The target was IlvM, from Gammaproteobacteria.

Target sequence: MQTYQFTLDVNQRPETLERILRVIRHRGFYVVAMNMTAQGEQANIDFTVKSDRAFALLTNQLSKVYDVLAIHQVRA

Starting minibinder sequence: SKKEKAKAREKAIKKAIKDIKALKKEFDKAVKNGEATLEVLKEIKDKFYAISEKYQDAIGNLPNKESEAEKKLFALLDELMAEIKKAEAAQ

Co-folded model of the target and the binder:
């Protein structure tokens, strides 16, 4: 099982975080840490997740979420 | 058109519901028959993820309001995965 760190820039709507969390769990990833910083109508969300599955499976799906503006993978 | 894309999305969501319900029947049968080993549960999870990937444009792309079909699909996905995880913990 591997750990992945990434950051999302999002349009912040009431359902945005819920939709992102739903994608993460439905792709077989587990959130181990999260930090969200709101910046007006946008937010930056730091995620640490773990999974046995390839990270691209998550990022490919996250890129399709309407309010996800950018995905940045953080390398150690 | 916008209407045609919405109808195609709704149709795909309904197909995903059908596929998830069939997978739940497979899971329930394995549990009932005492056959829900870690290996079988992994195979069922792989099918779960394959369904999610097959319908990824419909499942993960929620631009506006969720339809009733979308709400039903997401409830089924959450319920089945929770049941699978519970069965894994019992092994």
């Amino acid at each position: 099982m591997q750990t992945y760190q990434f950051t999302l820039d999002v349009n912040q709507r009431p359902e945005t975080l819920e939709r992102i969390l739903r994608v993460i769990r439905h792709r077989g990833f587990y959130v181990v840490a999260m930090n969200m910083t709101a910046q007006g109508e946008q937010a930056n969300i730091d995620f640490t997740v773990k999974s046995d599955r390839a990270f691209a499976l998550l990022t490919n799906q996250l890129s399709k979420v309407y309010d996800v503006l950018a995905i940045h993978q953080v390398r150690a | 058109s916008k209407k045609e894309k919405a109808k195609a999305r709704e149709k795909a969501i309904k197909k995903a519901i059908k596929d998830i319900k069939a997978l739940k029947k497979e899971f329930d049968k394995a549990v009932k028959n005492g056959e829900a080993t870690l290996e079988v549960l992994k195979e069922i999870k792989d099918k779960f993820y394959a369904i999610s990937e097959k319908y990824q444009d419909a499942i993960g792309n929620l631009p506006n309001k969720e339809s009733e079909a979308e709400k039903k699909l997401f409830a089924l996905l959450d319920e089945l995965m929770a049941e699978i995880k519970k069965a894994e913990a019992a092994q």

Every structure and binding outcome below was predicted by computation, not measured.

The first variant, L62Y/P63L, changed a binder loop in which L62 rested against target R19 and P63 only grazed target R13, R19 and Y66. Introducing the pair left predicted affinity about unchanged. Y62 lay against target K64 and V65 instead, perhaps trading one contact for another of similar worth. Only improvements were carried forward, so the starting design remained the parent sequence.

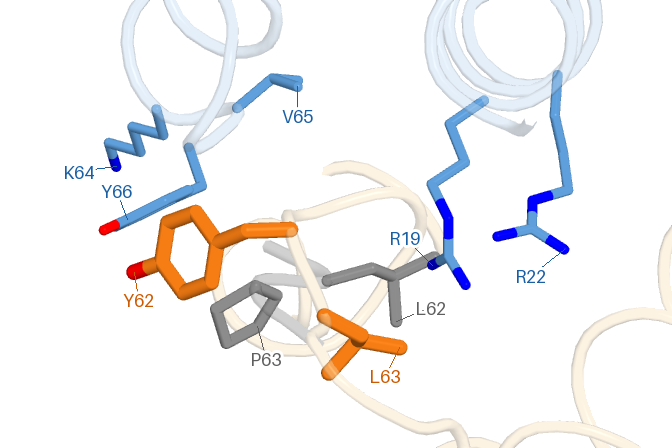
L62Y/P63L near target R19, R22, K64, V65 and Y66, with old side chains in gray, new ones in orange and target residues in blue. Dashes in these pictures mark polar contacts in a single prediction; the text goes by what most predictions agree on, which may be fewer bonds.

E66Q removed the charge from a binder loop residue that formed a salt bridge with target R22. The predicted consequence for complex formation was a loss. The variant could not be placed reliably on the target. Glutamine has nearly the shape of glutamate, so the negative charge was probably what mattered.

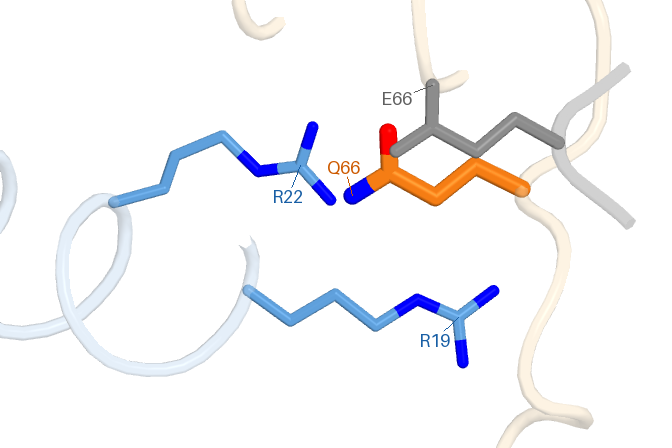
E66Q, overlaid on the parent's pose, near target R19 and R22.

Y49E/L62F replaced the binder's helix 2 tyrosine, which lay across target R27, G28 and R53, and the loop leucine beside target R19. With these mutations, the modelled association deteriorated, and no dependable arrangement of the complex emerged. Losing the broad ring at position 49 was a plausible cause, though L62F could have contributed.

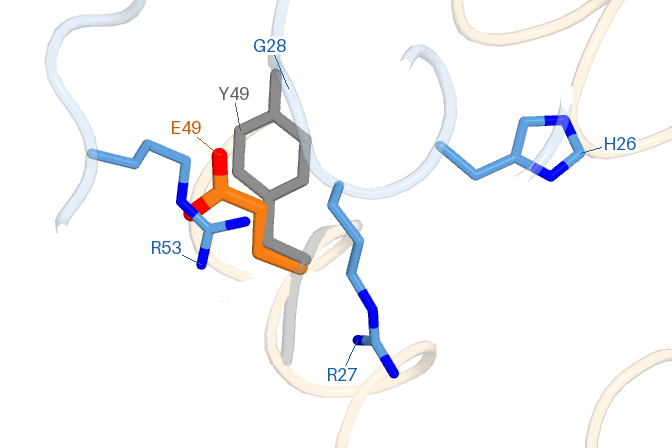
Y49E, overlaid on the parent's pose, near target H26, R27, G28 and R53.

G60I/N64Y enlarged two binder loop residues: G60, which skimmed target Q61, K64 and V65, and N64, which skimmed target E15 and R19. Incorporating both did not appreciably alter predicted affinity. I60 packed where glycine had only skimmed, and Y64 hydrogen-bonded to target R13 and, through its backbone, R19. Binder E53 lost its salt bridge to target R53, which may have offset these additions.

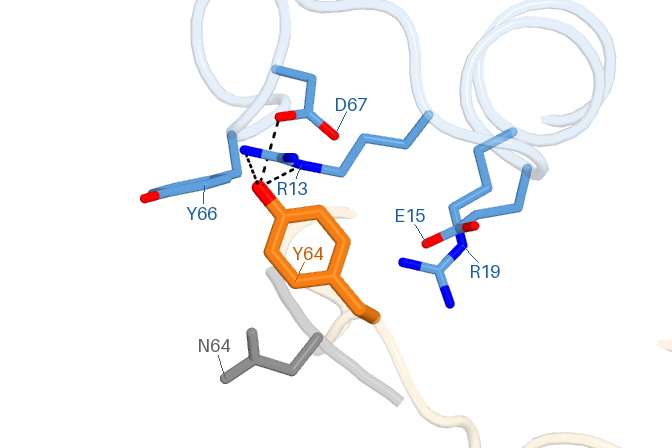
N64Y near target R13, E15, R19, Y66 and D67.

N61E/K85V altered binder N61, in the loop and lightly touching target Q61 and K64, and binder K85, in helix 3 with no lasting target contact. Variant and parent sequence were predicted to bind about equally. E61 leaned on target Y66 and V85 found no partner, while binder L62 left target R19. Contacts were apparently redistributed without net benefit.

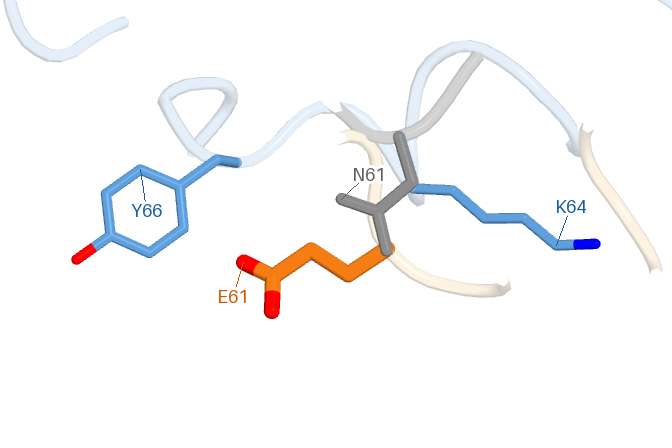
N61E near target K64 and Y66.

G60L/L77F changed the loop glycine near target Q61, K64 and V65, along with the helix 3 leucine resting on target H26. Checked in silico, the pair looked like a wash. L60 reached target V23, Q61 and K64, and F77 stayed on target H26. Either both mutations mattered little or their effects cancelled.

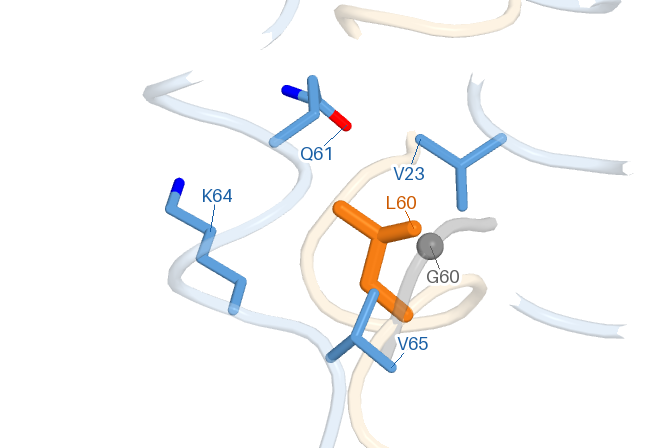
G60L near target V23, Q61, K64 and V65.

E53D shortened a helix 2 side chain that formed a salt bridge with target R53. Introducing it left the binder's computed affinity essentially where it was. D53 kept that bridge and added another to target R27, suggesting that either acid could serve beside these arginines.

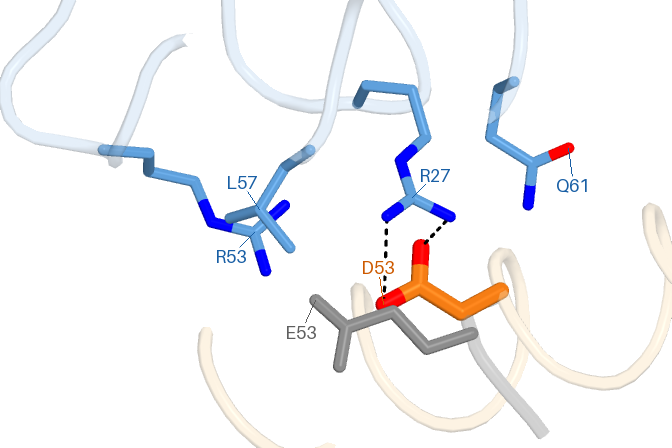
E53D near target R27, R53, L57 and Q61.

Q56E put a charge on a helix 2 residue that had a backbone hydrogen bond with target Q61. The predicted result for complex formation was a gain, and this variant became the parent sequence. The binder shifted on the target, with E56 forming a salt bridge to target R19 and packing against V23 and Q61. Binder Y49 also reached target H26, and binder D57 hydrogen-bonded to target Q61. Since size hardly changed, the likely reason was that a negative charge suited this arginine-rich surface.

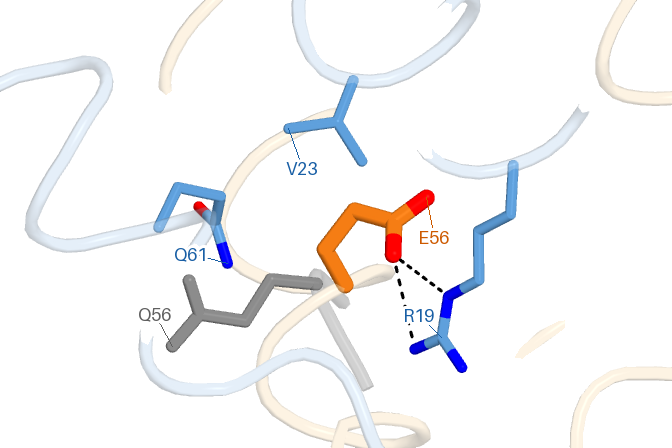
Q56E near target R19, V23 and Q61, with the previous binder overlaid on the new pose.

K15A/G60L changed a helix 1 lysine without a regular target partner and the loop glycine, whose backbone now hydrogen-bonded to that of target Y66. With this pair, predicted association weakened. L60 met target Q61 and K64, but binder E56 lost target R19 and V23. Either mutation could have been responsible, K15A perhaps acting through the binder's own fold.

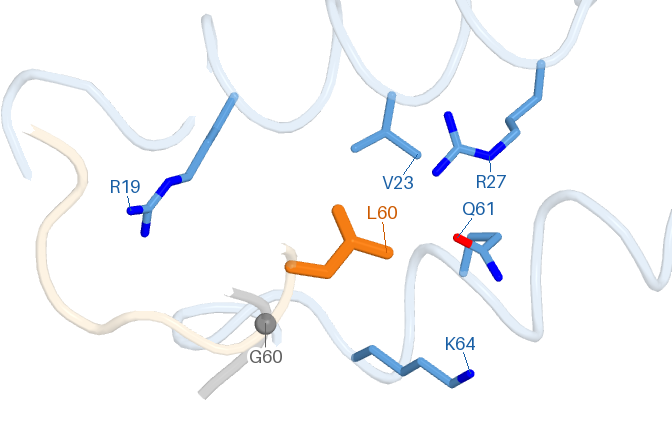
G60L near target R19, V23, R27, Q61 and K64.

E10K/L73Q altered binder residues in helices 1 and 3, neither in sustained contact with the target. Incorporating them sharply reduced predicted affinity and left the binding geometry uncertain. Direct contacts offered no explanation. Reversing a charge or making a leucine polar may have disturbed the helices that supported the interface.

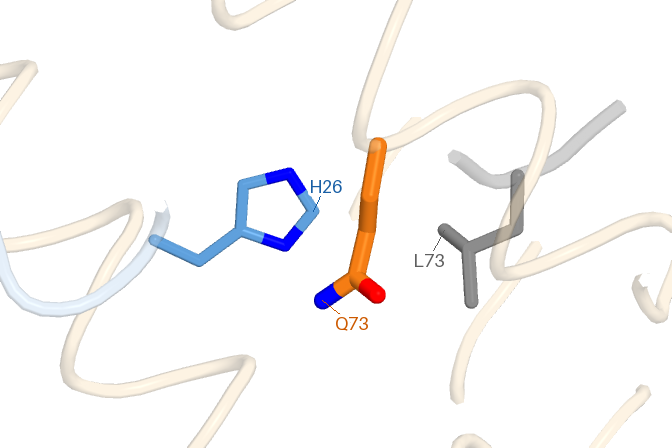
L73Q, overlaid on the parent's pose, near target H26.

Y49F/E56Y changed binder Y49, which covered target H26, R27, G28 and R53, and binder E56, which paired with target R19 and touched V23 and Q61. The variant was predicted to bind more weakly than the parent sequence. F49 kept the tyrosine's contacts, whereas Y56 kept the packing but lost the salt bridge, and nearby backbone hydrogen bonds disappeared. That pointed to position 56, although neither mutation was tested alone.

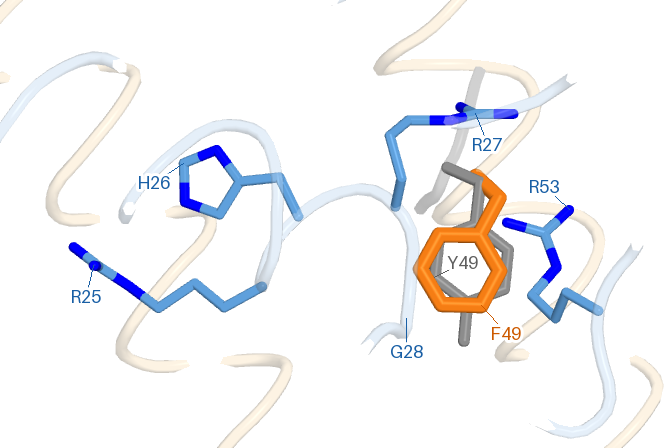
Y49F near target R25, H26, R27, G28 and R53.

N61L/N64R replaced two loop asparagines. Binder N61 brushed target K64 and Y66, while binder N64 lay against target E15 and R19 and hydrogen-bonded to T16, R19 and D67. By computation, this was a downgrade. L61 hardly engaged the target, and R64 gave up the hydrogen bonds, settling on target Y66 close to R13. Lost polar contacts and repulsion between arginines were plausible causes.

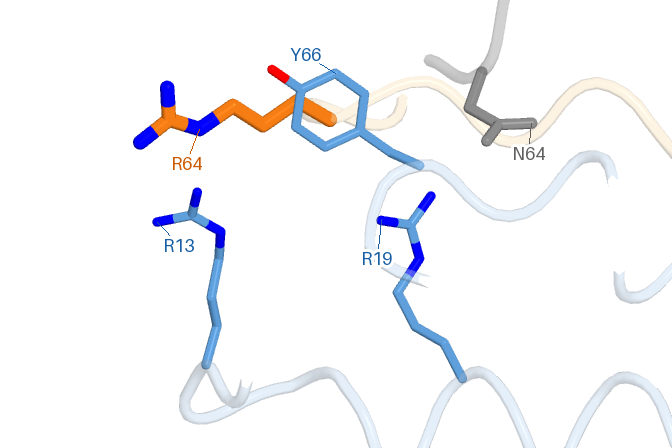
N64R near target R13, R19 and Y66, with the parent binder overlaid on the new pose.

N61W/D78T changed the same lightly engaged N61 and binder D78 in helix 3, which had a salt bridge to target R25 and a hydrogen bond to H26. Introducing both greatly decreased predicted affinity, and no trustworthy model of the complex resulted. Threonine could not have kept the salt bridge, but the bulky tryptophan may also have disrupted the loop.

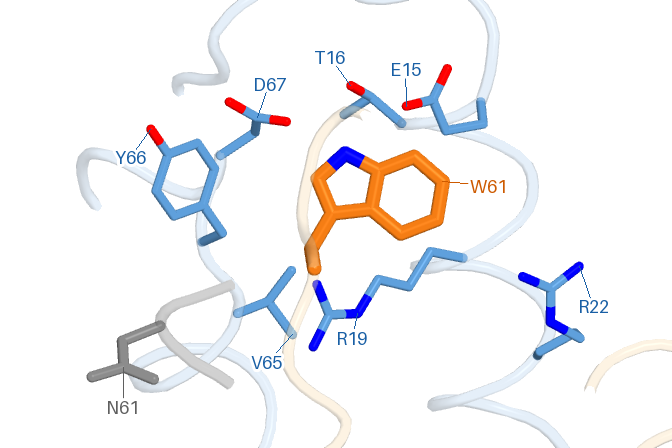
N61W, overlaid on the parent's pose, near target E15, T16, R19, R22, V65, Y66 and D67.

E56Y/N61P replaced the acid paired with target R19 and the asparagine that brushed target K64 and Y66. The computed effect on complex formation was a loss. Y56 hydrogen-bonded to target H26, P61 scarcely met target K64, and backbone hydrogen bonds around the loop rearranged. Both variants containing Y56 had now fallen behind, consistent with a preference for an acid there, though proline could also have strained the loop.

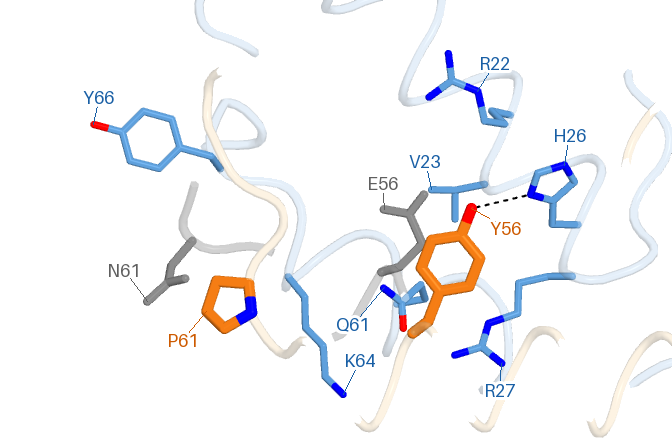
E56Y/N61P near target R22, V23, H26, R27, Q61, K64 and Y66.

L77F, on its own, enlarged the helix 3 residue resting on target H26. With this mutation, the modelled association worsened. F77 still touched that histidine, but binder E56 switched from target R19 and V23 to R27 and K64, and binder D57 lost target Q61. The larger ring may have changed how the binder sat while finding no new partner itself.

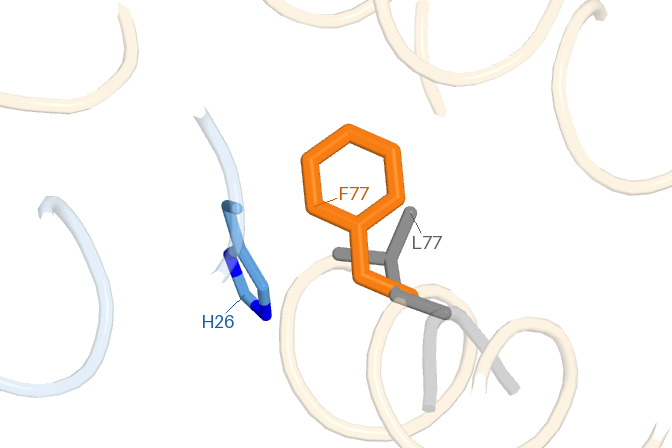
L77F beside target H26.

F74R/D78A removed the helix 3 ring lying against target R22 and the acid that engaged target R25 and H26. Incorporating the pair cut predicted affinity severely, leaving the binder without a well-defined position. Adding a positive charge and removing a negative one opposite target arginines was probably unfavorable, though each mutation's share was unknown.

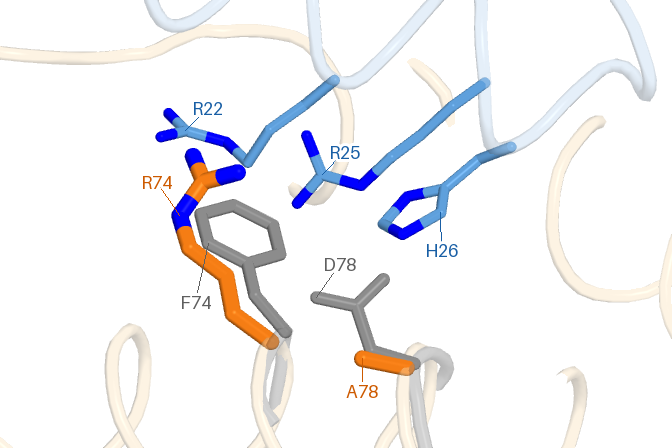
F74R/D78A, overlaid on the parent's pose, near target R22, R25 and H26.

F48Y/G60L changed a helix 2 phenylalanine that touched target H26 and the loop glycine bonded to the backbone of target Y66. The variant was predicted to bind far more tightly than the parent sequence, and it took over that role. Y48 only grazed target H26. L60 kept the backbone bond, added one to target R19, and nestled against V23, Q61, K64 and V65, while binder E56 exchanged target R19 for R27.

Burying leucine against this partly nonpolar patch was an attractive explanation. However, G60L had brought no gain alongside L77F and a loss alongside K15A, so the credit belonged to the pair.

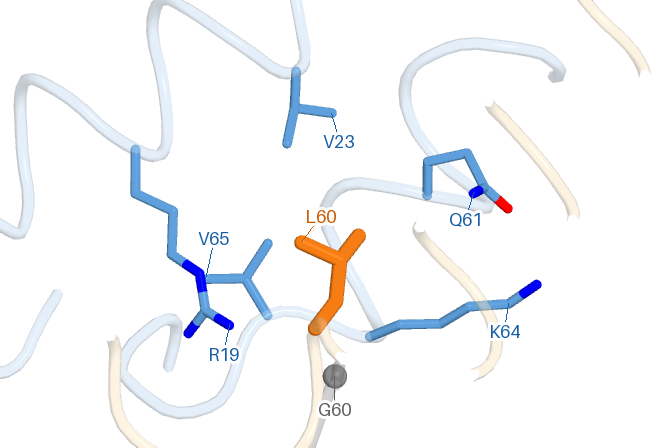
G60L near target R19, V23, Q61, K64 and V65.

N61A trimmed a loop residue whose backbone now hydrogen-bonded to that of target K64. Checked computationally, it was a major downgrade. A61 kept the bond, and binder E53 even gained a salt bridge to target R27, so the contacts did not explain the result. Asparagine may have supported a loop shape that alanine adopted less readily.

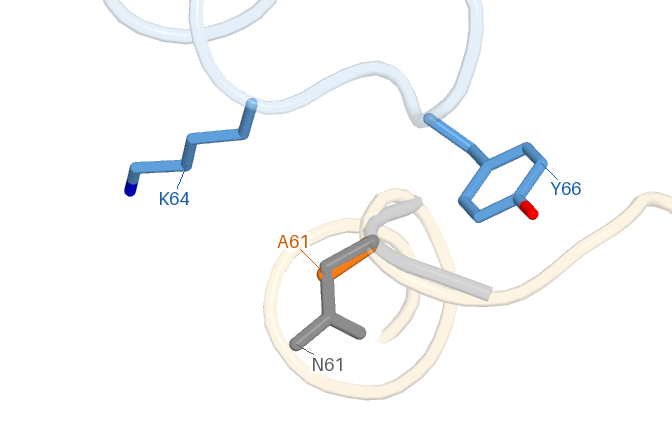
N61A near target K64 and Y66.

Y49I replaced the ring that spanned target H26, R27, G28 and R53. Introducing isoleucine greatly lowered predicted affinity. I49 reached only target R27 and R53, and binder S52 lost its hydrogen bond to target R27. A short, branched side chain probably could not cover the surface that a flat ring had covered.

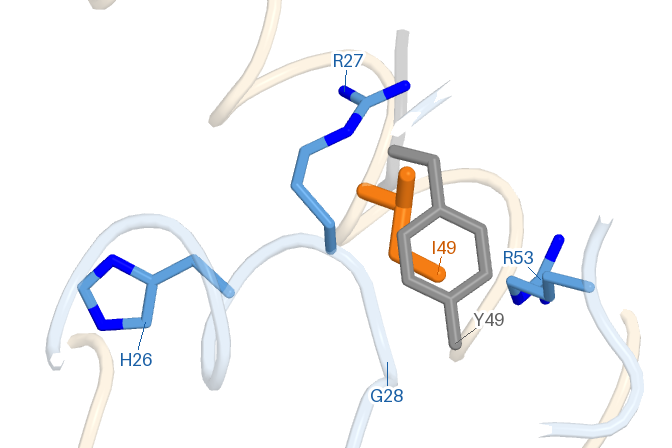
Y49I near target H26, R27, G28 and R53.

The best design overall was F48Y/Q56E/G60L, with a confidently modelled interface and far better predicted binding than the starting design.

Final sequence: SKKEKAKAREKAIKKAIKDIKALKKEFDKAVKNGEATLEVLKEIKDKYYAISEKYEDAILNLPNKESEAEKKLFALLDELMAEIKKAEAAQ

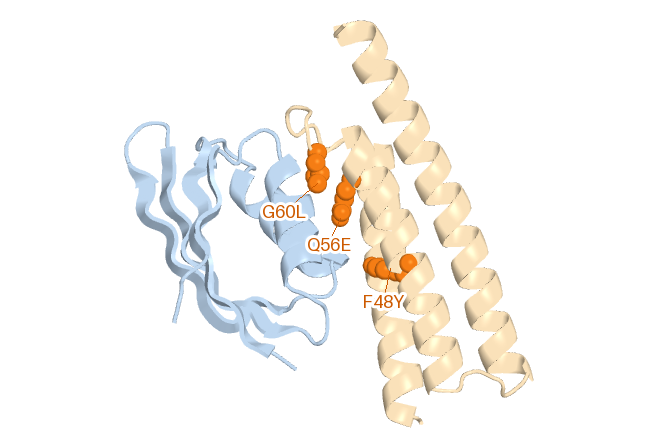
The final complex, with the target in pale blue, the binder in pale orange and the side chains of F48Y/Q56E/G60L as orange spheres.

Taken together, the predictions favored a binder that met IlvM's positive charges with acids. In the final design, binder E56 paired with target R27, D57 with target K64, E66 with target R22, and D78 with target R25. Single mutations supported this at binder positions 56 and 66, where glutamate outperformed glutamine. Position 53 accepted either acid.

Among those charges, the predictions favored well-fitted packing: an aromatic ring at binder position 49 across target H26, R27, G28 and R53, and leucine rather than phenylalanine at 77 against target H26. Binder F74 on target R22 also seemed worth keeping, although it was never changed alone. In the loop, they favored leucine at 60 against target V23 and V65 when accompanied by binder Y48, asparagine at 61 and, less certainly, asparagine at 64.

The changes to avoid, by these predictions, were neutralizing the binder's interface acids, placing arginine opposite target arginines, and removing the ring at position 49. Side chains with little direct contact also called for care, since N61A and E10K/L73Q each brought a large predicted loss.